Mutations in a minibinder against a fungal acylphosphatase

The starting design is an 82-residue minibinder that rests its first and third helices against an acylphosphatase from Ustilaginomycotina.

Target sequence: MSSYLYFRVTGLVQGVLFRKSTLQQAHDLQLRGWVRNEPDGSVCGEAAGPTEHVQRLRDYLHIGPREARVDNVDVMFIKHHDISTSTLPIPFEIRS

Starting design: SNGLSRIEQIRLEYGAQRRQFLEFMETGKLDEAEKLANAMEKEYKALAKAATDPEEKEMAEKDLKKVRIMKLMVATKRAEQQ

The predicted pose of the binder on its target:
């Protein structure tokens, strides 16, 4: 069973290796998707894959890497995502 | 000079505890990580219950949610090591 996640993380989350840590988590969880810094200081992205692995990534985003301060995580989570029609990047990537 | 608001004090304390938790997880000290997360859960549950300021209550409840995630992270890592 696959799921889809859109996320937006706010706080002190840029310049603290947030994208790199998210990439490592997503690779360890074999998720497809991407993560990016936004001009407003947030970190946003999308991920898709096995539901349990998407849930673990979502949970991790609330904690973040050592130097981050996560104030909020806004999510859109969709169960029963048809991964065979997904256009999300494989492997998970950092976008500019 | 040394008069942090109550909100700032809670934020700084949570941040320090979170960093210590992550260090325990990174160095494989799962018993220590679990003890810290359990103590934090007790602390932030009590803060959320006692708070009279809505902003303080909301912050404590968000911290409590994160602490419960920390407990799940420990449980997951233990299961992966079996």
């Amino acid at each position: 069973m696959s799921s889809y996640l859109y996320f937006r993380v706010t706080g002190l989350v840029q310049g603290v290796l947030f994208r790199k840590s998210t990439l490592q988590q997503a690779h360890d969880l074999q998720l497809r998707g991407w993560v990016r810094n936004e001009p407003d200081g947030s970190v946003c992205g999308e991920a898709a894959g096995p539901t349990e692995h998407v849930q673990r990534l979502r949970d991790y985003l609330h904690i973040g890497p050592r130097e981050a301060r996560v104030d909020n995580v806004d999510v859109m989570f969709i169960k029963h995502h048809d991964i065979s029609t997904s256009t999300l990047p494989i492997p998970f990537e950092i976008r500019s | 000079s040394n008069g942090l608001s109550r909100i700032e004090q809670i934020r700084l304390e949570y941040g320090a505890q979170r960093r210590q938790f992550l260090e325990f997880m990174e160095t494989g000290k799962l018993d220590e990580a679990e003890k810290l997360a359990n103590a934090m859960e007790k602390e932030y549950k009590a803060l959320a219950k006692a708070a009279t300021d809505p902003e303080e209550k909301e912050m404590a409840e968000k911290d409590l949610k994160k602490v419960r995630i920390m407990k799940l992270m420990v449980a997951t890592k233990r299961a992966e090591q079996q």

From helix 1, the binder's Arg18 hydrogen bonds to the target backbone where a helix runs out into a loop. Binder Arg19 lies against target Arg66, and binder Arg11 against target Arg69 despite their like charges. From helix 3, the binder's Lys66, Ile69 and Met70 gather around target Ile63, while binder Glu80 forms a salt bridge with target Arg56.

Every structure and every change in binding here is computed by a model, and none is measured. Mutations are always in the binder, and each candidate is built from and compared with the working design, the best one so far.

Does Arg18Lys do anything to binding? Yes, it is predicted to strengthen it greatly. Arginine hydrogen bonds to the backbone of target Ile63, Gly64, Pro65, Arg66 and Ala68. Lysine keeps the bonds to Ile63, Pro65 and Ala68 and still lies against Ile63 and Arg66. Elsewhere, binder Leu22 now meets target Arg66, and binder Lys62 bonds to the backbone of target Asp71. Lysine's compact charged tip may fit the loop's carbonyl oxygens better, letting both helices settle. Lys18 enters the working design.

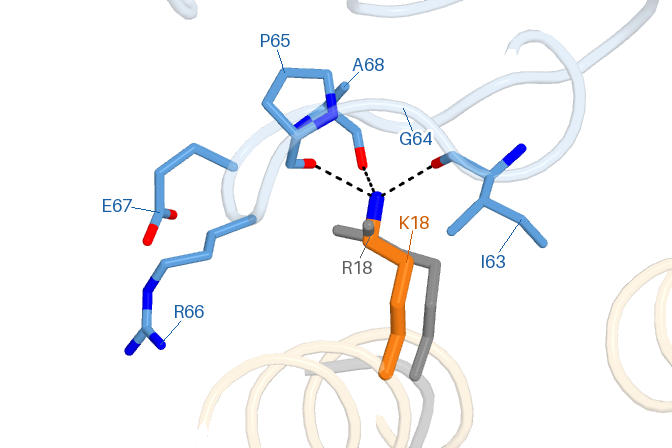
Arg18Lys beside target residues Ile63 to Ala68, with the old side chain gray, the new one orange and the target's residues blue. Only one of the repeated predictions is pictured each time, with dashes for its possible hydrogen bonds; only those that persist from model to model count as bonds in the text.

Would Lys18Thr/Glu80Lys be expected to raise or lower binding? Lower it, and by a lot. The model cannot place this candidate reliably, so its contacts are unknown. Threonine is probably too short to reach the target loop as lysine does, and Lys80 puts a positive charge where glutamate pairs with target Arg56. Either could be responsible, and neither is kept.

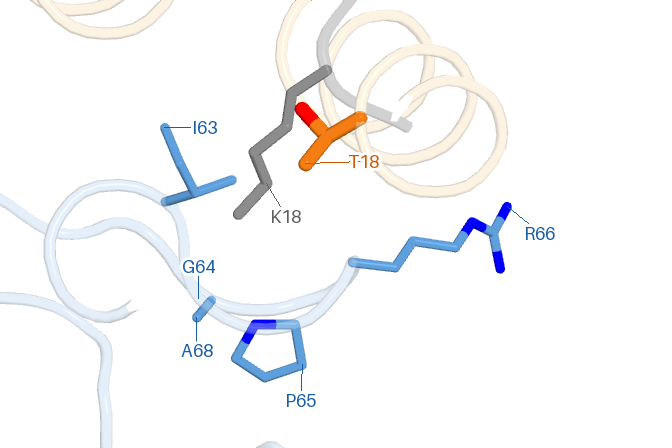
Lys18Thr with target residues Ile63 to Arg66 and Ala68.

What is the verdict on Lys18Tyr? Strongly detrimental, by prediction. Again no dependable bound arrangement emerges. A broad, neutral ring seems a poor substitute for a slender amine bonded to the target backbone, and the working design keeps Lys18.

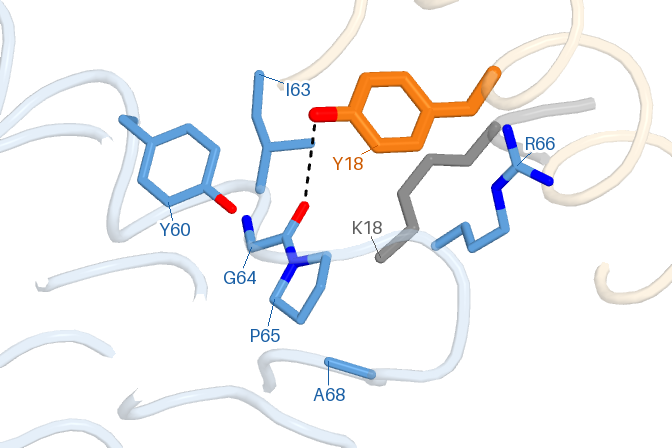
Lys18Tyr with target Tyr60, Ile63 and the adjoining loop.

Does the Lys18Leu candidate outperform the working design? No, it is predicted to underperform by a wide margin. The binder sits differently, with leucine against target Tyr60 and Ile63 and lysine's backbone bonds gone. A leucine side chain cannot donate hydrogen bonds, and nonpolar contact apparently does not make up for them. The candidate is set aside.

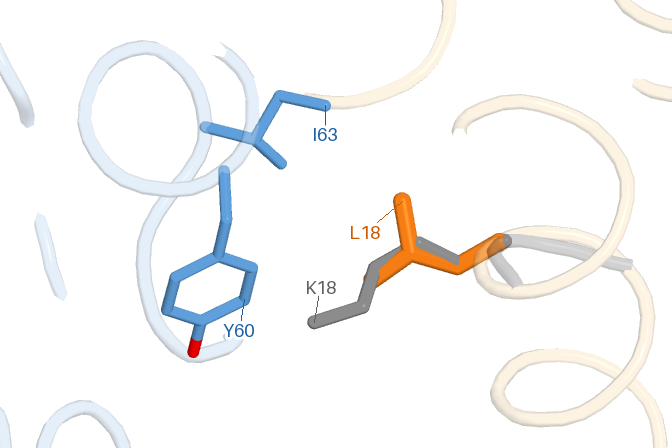
Lys18Leu with target Tyr60 and Ile63, the earlier binder overlaid on the candidate's pose.

Would Lys65Ala/Ile69Leu tighten or compromise the binder's hold? Compromise it, according to the model. Alanine gives up lysine's contact with target His62. Leucine still meets target Asp59 and His62, as isoleucine does, but misses Ile63. Both mutations thin the packing of helix 3, so the cost cannot be assigned to either, and both are dropped.

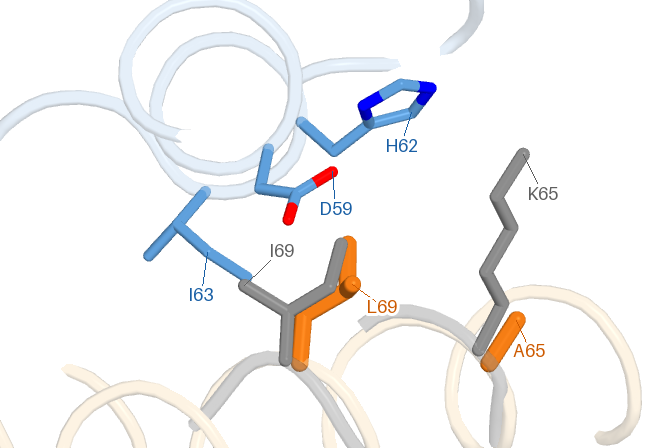
Lys65Ala/Ile69Leu with target Asp59, His62 and Ile63.

Is the Glu26Asp candidate a stronger binder than the working design? No, the two are predicted to be about equivalent. Either acid forms a salt bridge from helix 1 to target Arg66, whose long, flexible side chain can presumably adjust to a shorter partner. Glu26 stays.

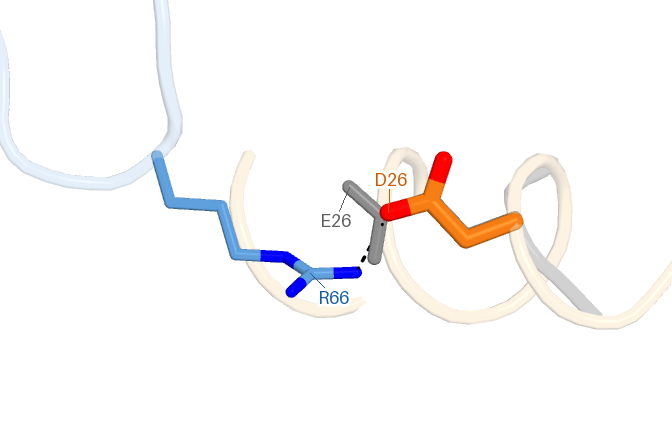
Glu26Asp with target Arg66.

Does Leu72Lys make any difference to binding? Yes, it strengthens the predicted binding. Leucine on helix 3 only grazes target Asp59, whereas lysine forms a salt bridge with it. A carboxylate has little to offer a hydrocarbon, so supplying an opposite charge within reach probably explains the gain. Lys72 joins Lys18 in the working design.

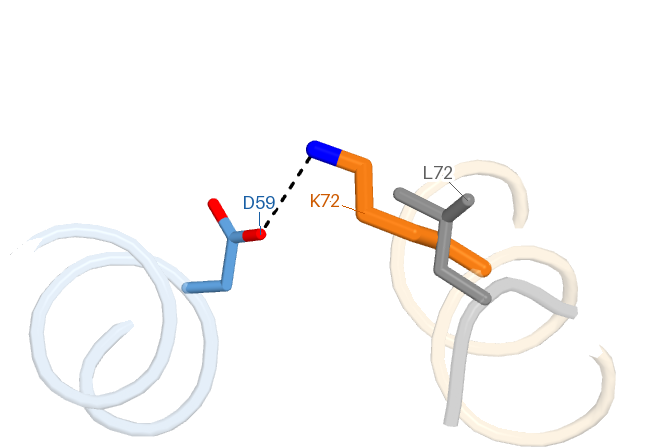
Leu72Lys with target Asp59.

Should Glu23Asp be expected to raise or lower binding? Neither; it would likely leave binding about unchanged. Glutamate at this helix 1 position has no lasting contact in the working design, while aspartate pairs with target Arg66. However, binder Arg19 now brings its positive charge near that same arginine, which may offset the attraction. Glu23 is retained.

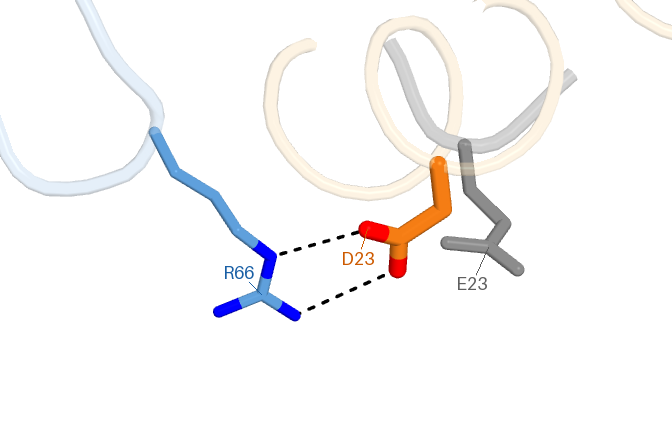
Glu23Asp with target Arg66.

What is the verdict on Lys18Arg/Lys66Phe? Highly detrimental in the model. Arginine recovers its original backbone bonds but lacks lysine's packing against target Arg66. Phe66 lies against target His62 and Val70, giving up Lys66's contact with target Ile63 and its bond to the Val70 backbone. Binder Arg11 and Leu22 lose their packing, and binder Lys72 comes near the like charge of target Arg58. The earlier comparison at position 18 suggests that arginine contributes to the loss, while phenylalanine's share is unknown. Both lysines stay.

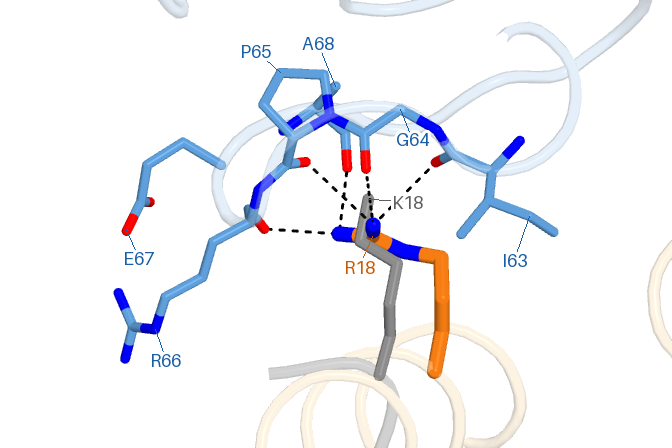
Lys18Arg with target residues Ile63 to Ala68.

Does the Lys62Ser candidate outperform the working design? No, they are predicted to perform alike. Lysine on helix 3 bonds to the backbone of target Asp71, and serine makes no consistent contact. That bond seems to be worth little, perhaps because water serves both partners about as well. The working design keeps Lys62.

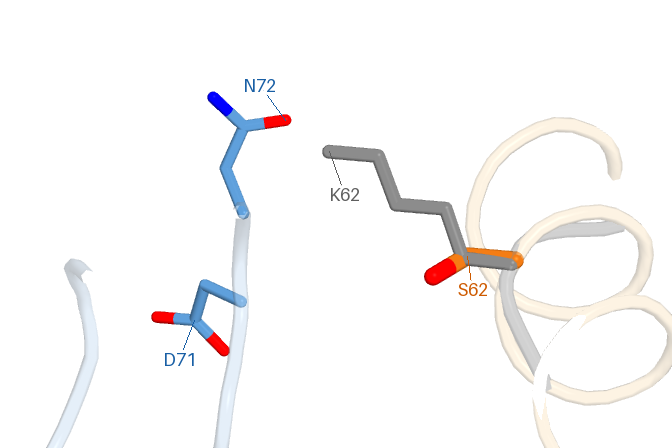
Lys62Ser with target Asp71 and Asn72.

Would Lys62Arg/Glu80His compromise or tighten the hold on the target? The modelled hold is compromised. Arginine merely brushes target Asp71, where lysine makes a backbone bond, and histidine loses glutamate's salt bridge to target Arg56. Since serine is tolerated at position 62, the lost bridge is the likelier cause, although Glu80His is not tested alone. Neither mutation is kept.

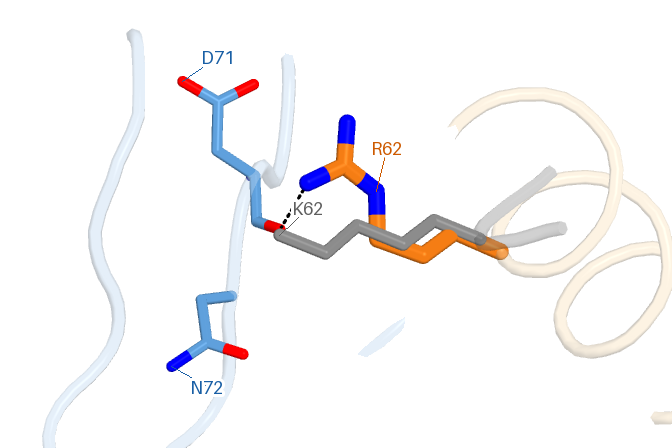
Lys62Arg with target Asp71 and Asn72.

Is the Leu22Glu/Lys65Glu candidate a stronger binder than the working design? No, it is predicted to be much weaker. Glu22 rests against target Arg66 as leucine does, without forming a salt bridge. Glu65 loses lysine's hydrogen bond and packing with target His62. Binder Lys18 also shifts, trading its backbone bond with target Ile63 for one with Arg66 and losing its packing there. The disturbed loop and the abandoned histidine may both matter, and the pair is dropped.

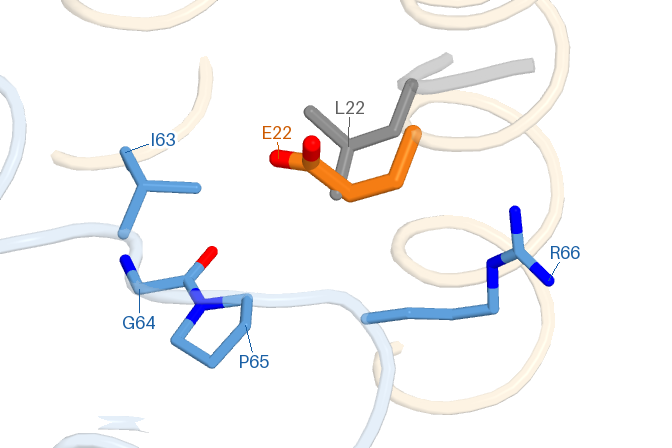
Leu22Glu with target residues Ile63 to Arg66.

Does Lys18His/Lys62Arg do anything to binding? Yes, it sharply weakens the computed binding. Histidine bonds to the backbone of target Ile63 and touches Arg66, but lacks lysine's bonds to Pro65 and Ala68. Arg62 again loses the bond to target Asp71, while binder Lys72 adds packing against target Asp59. Histidine's short reach is a plausible cause, though the mutations are not separated here. The working design is unchanged.

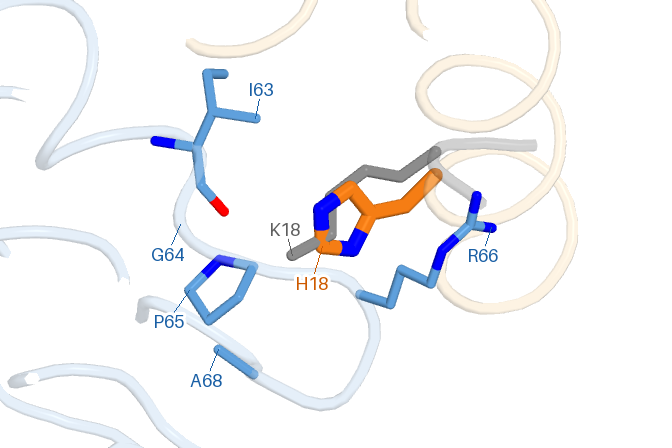
Lys18His with target residues Ile63 to Arg66 and Ala68.

Would Met73Glu be expected to raise or lower binding? Lower it, and steeply. Methionine on helix 3 has only a glancing contact with target Ile63, and glutamate gains a salt bridge to target Arg56, so the contacts do not explain the result. One possibility is that a charge is costly so near the nonpolar patch around Ile63. Met73 stays.

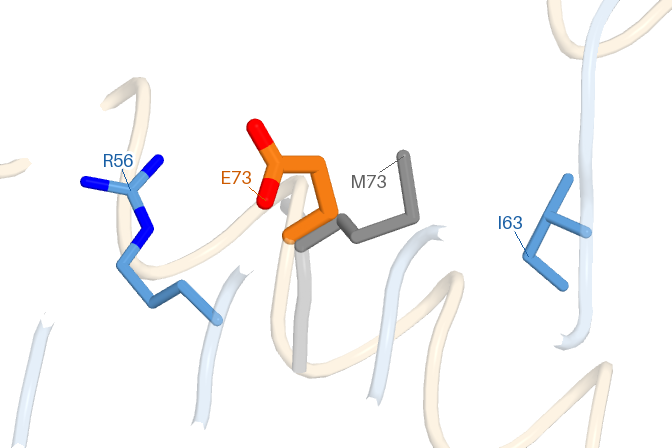
Met73Glu with target Arg56 and Ile63.

What is the verdict on Ile69Trp? The prediction is severely detrimental. Isoleucine fits against target Asp59, His62 and Ile63, whereas with tryptophan the model finds no convincing placement for the binder. The large double ring is probably too bulky for the space between the facing helices, and Ile69 remains.

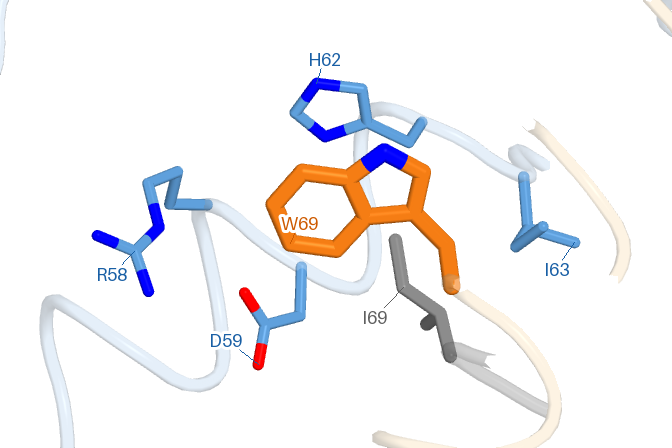
Ile69Trp with target Arg58, Asp59, His62 and Ile63.

Does the Tyr14Arg/Ile69Glu candidate outperform the working design? No, its predicted binding falls far short. Its position on the target is too uncertain for contacts to be read. Tyr14 on helix 1 lightly touches target Ile63 and Ile69 sits against it, so both mutations could bring charge to a nonpolar spot. Glu69 may also repel target Asp59. Neither is carried forward.

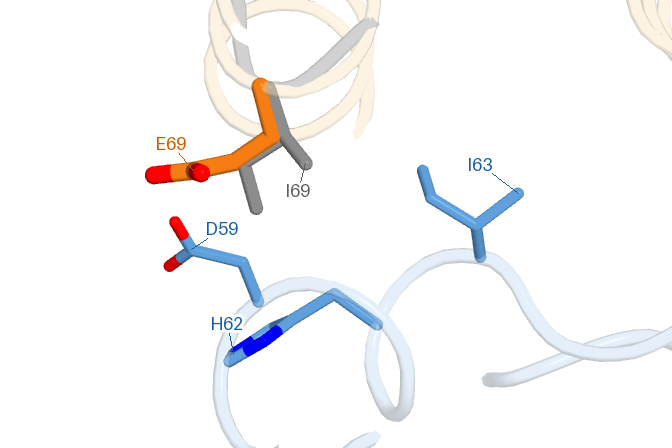
Ile69Glu with target Asp59, His62 and Ile63, the candidate overlaid on the earlier design's pose.

Would Lys66Pro tighten or compromise the binder's hold? It is expected to compromise it. Lysine lies along target Ile63 and bonds to the backbone of target Val70, while proline only skims target His62 and Ile63. Besides losing that reach, proline may distort helix 3, since it has no backbone amide hydrogen to donate. Lys66 stays.

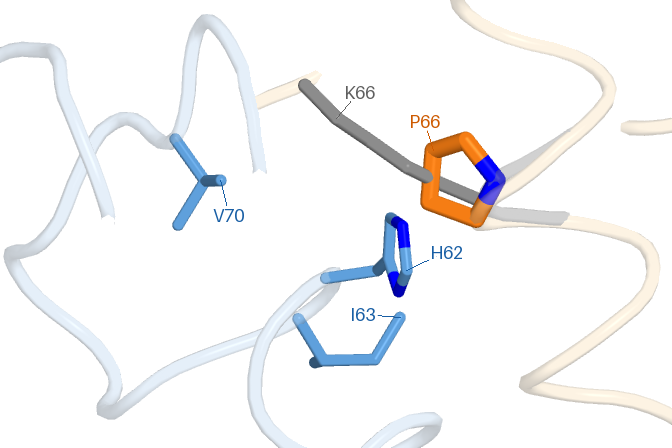
Lys66Pro with target His62, Ile63 and Val70.

Is the Lys65Tyr/Val67Ala candidate a stronger binder than the working design? Yes, it is predicted to be stronger. Tyrosine gives up lysine's hydrogen bond to target His62 but still rests against it, and an aromatic ring may suit the flat histidine better. Position 67 has no regular target contact as either valine or alanine, though alanine generally favors a helix and could help indirectly. The credit belongs to the pair, and both enter the working design.

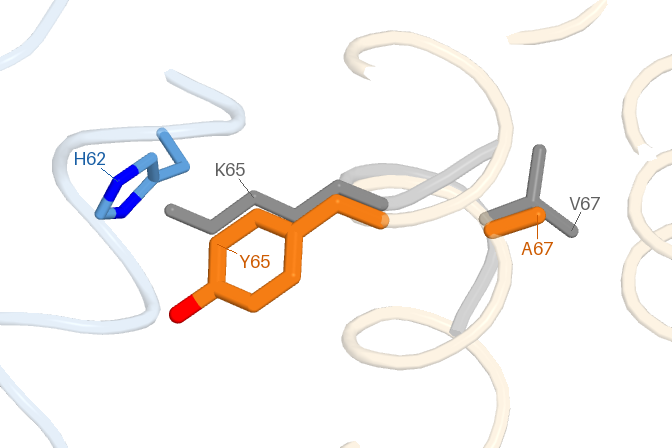
Lys65Tyr/Val67Ala with target His62.

Does Lys18Gln/Glu80Tyr have any effect on binding? Yes, the model predicts that it weakens it. Glutamine bonds to the backbone of target Pro65, Arg66 and Ala68 and touches Ile63, but lacks lysine's charge and its bond to Ile63. Tyr80 replaces the salt bridge to target Arg56 with a hydrogen bond and packing, and binder Leu22 gains contact with target Pro65. Losing the charge at either position may account for the drop, and neither mutation is kept.

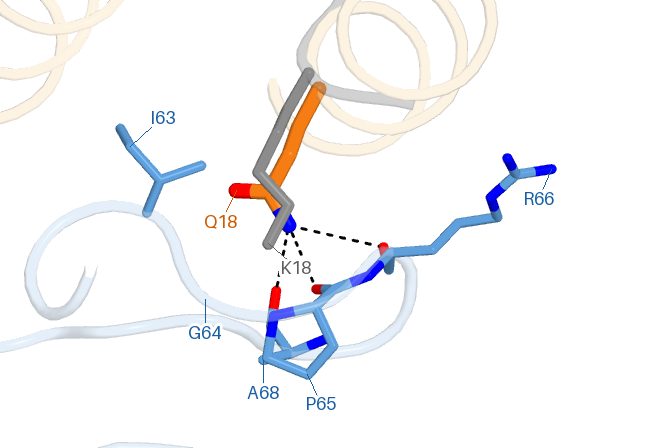
Lys18Gln with target residues Ile63 to Arg66 and Ala68.

The best design of the series carries Arg18Lys/Lys65Tyr/Val67Ala/Leu72Lys. It is predicted to bind far better than the starting design, and its interface is modelled with confidence.

Final design: SNGLSRIEQIRLEYGAQKRQFLEFMETGKLDEAEKLANAMEKEYKALAKAATDPEEKEMAEKDLYKARIMKKMVATKRAEQQ

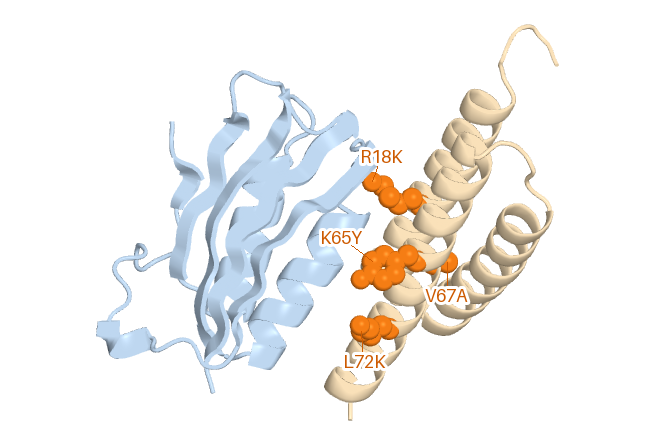
The whole final complex, with the target pale blue, the binder pale orange and the side chains that differ from the start as orange spheres.

On helix 1, the predictions favor lysine at binder position 18 above all, with its amine reaching the backbone of target Ile63, Pro65 and Ala68. Arginine, tyrosine and leucine each fare far worse as single changes, and every paired mutation that removes this lysine also loses ground. Nearby, the binder's Arg19, Leu22, Glu23 and Glu26 surround target Arg66 in the final design, and aspartate serves about as well at 23 or 26.

On helix 3, the predictions favor close packing around target His62 and Ile63: isoleucine at binder position 69 with Met70 beside it, lysine at 66 reaching to the target Val70 backbone, and tyrosine at 65 together with alanine at 67. Complementary charges flank that patch, with lysine at 72 for target Asp59 and, on less direct evidence, glutamate at 80 for target Arg56. The hydrogen bond from binder position 62 appears dispensable.

The predictions argue against great bulk at binder position 69, proline at 66, glutamate at 73, and probably acids at 65 and 69. They also caution against judging a mutation by a new salt bridge alone, since one accompanies a gain at position 72, little change at 23 and a large loss at 73.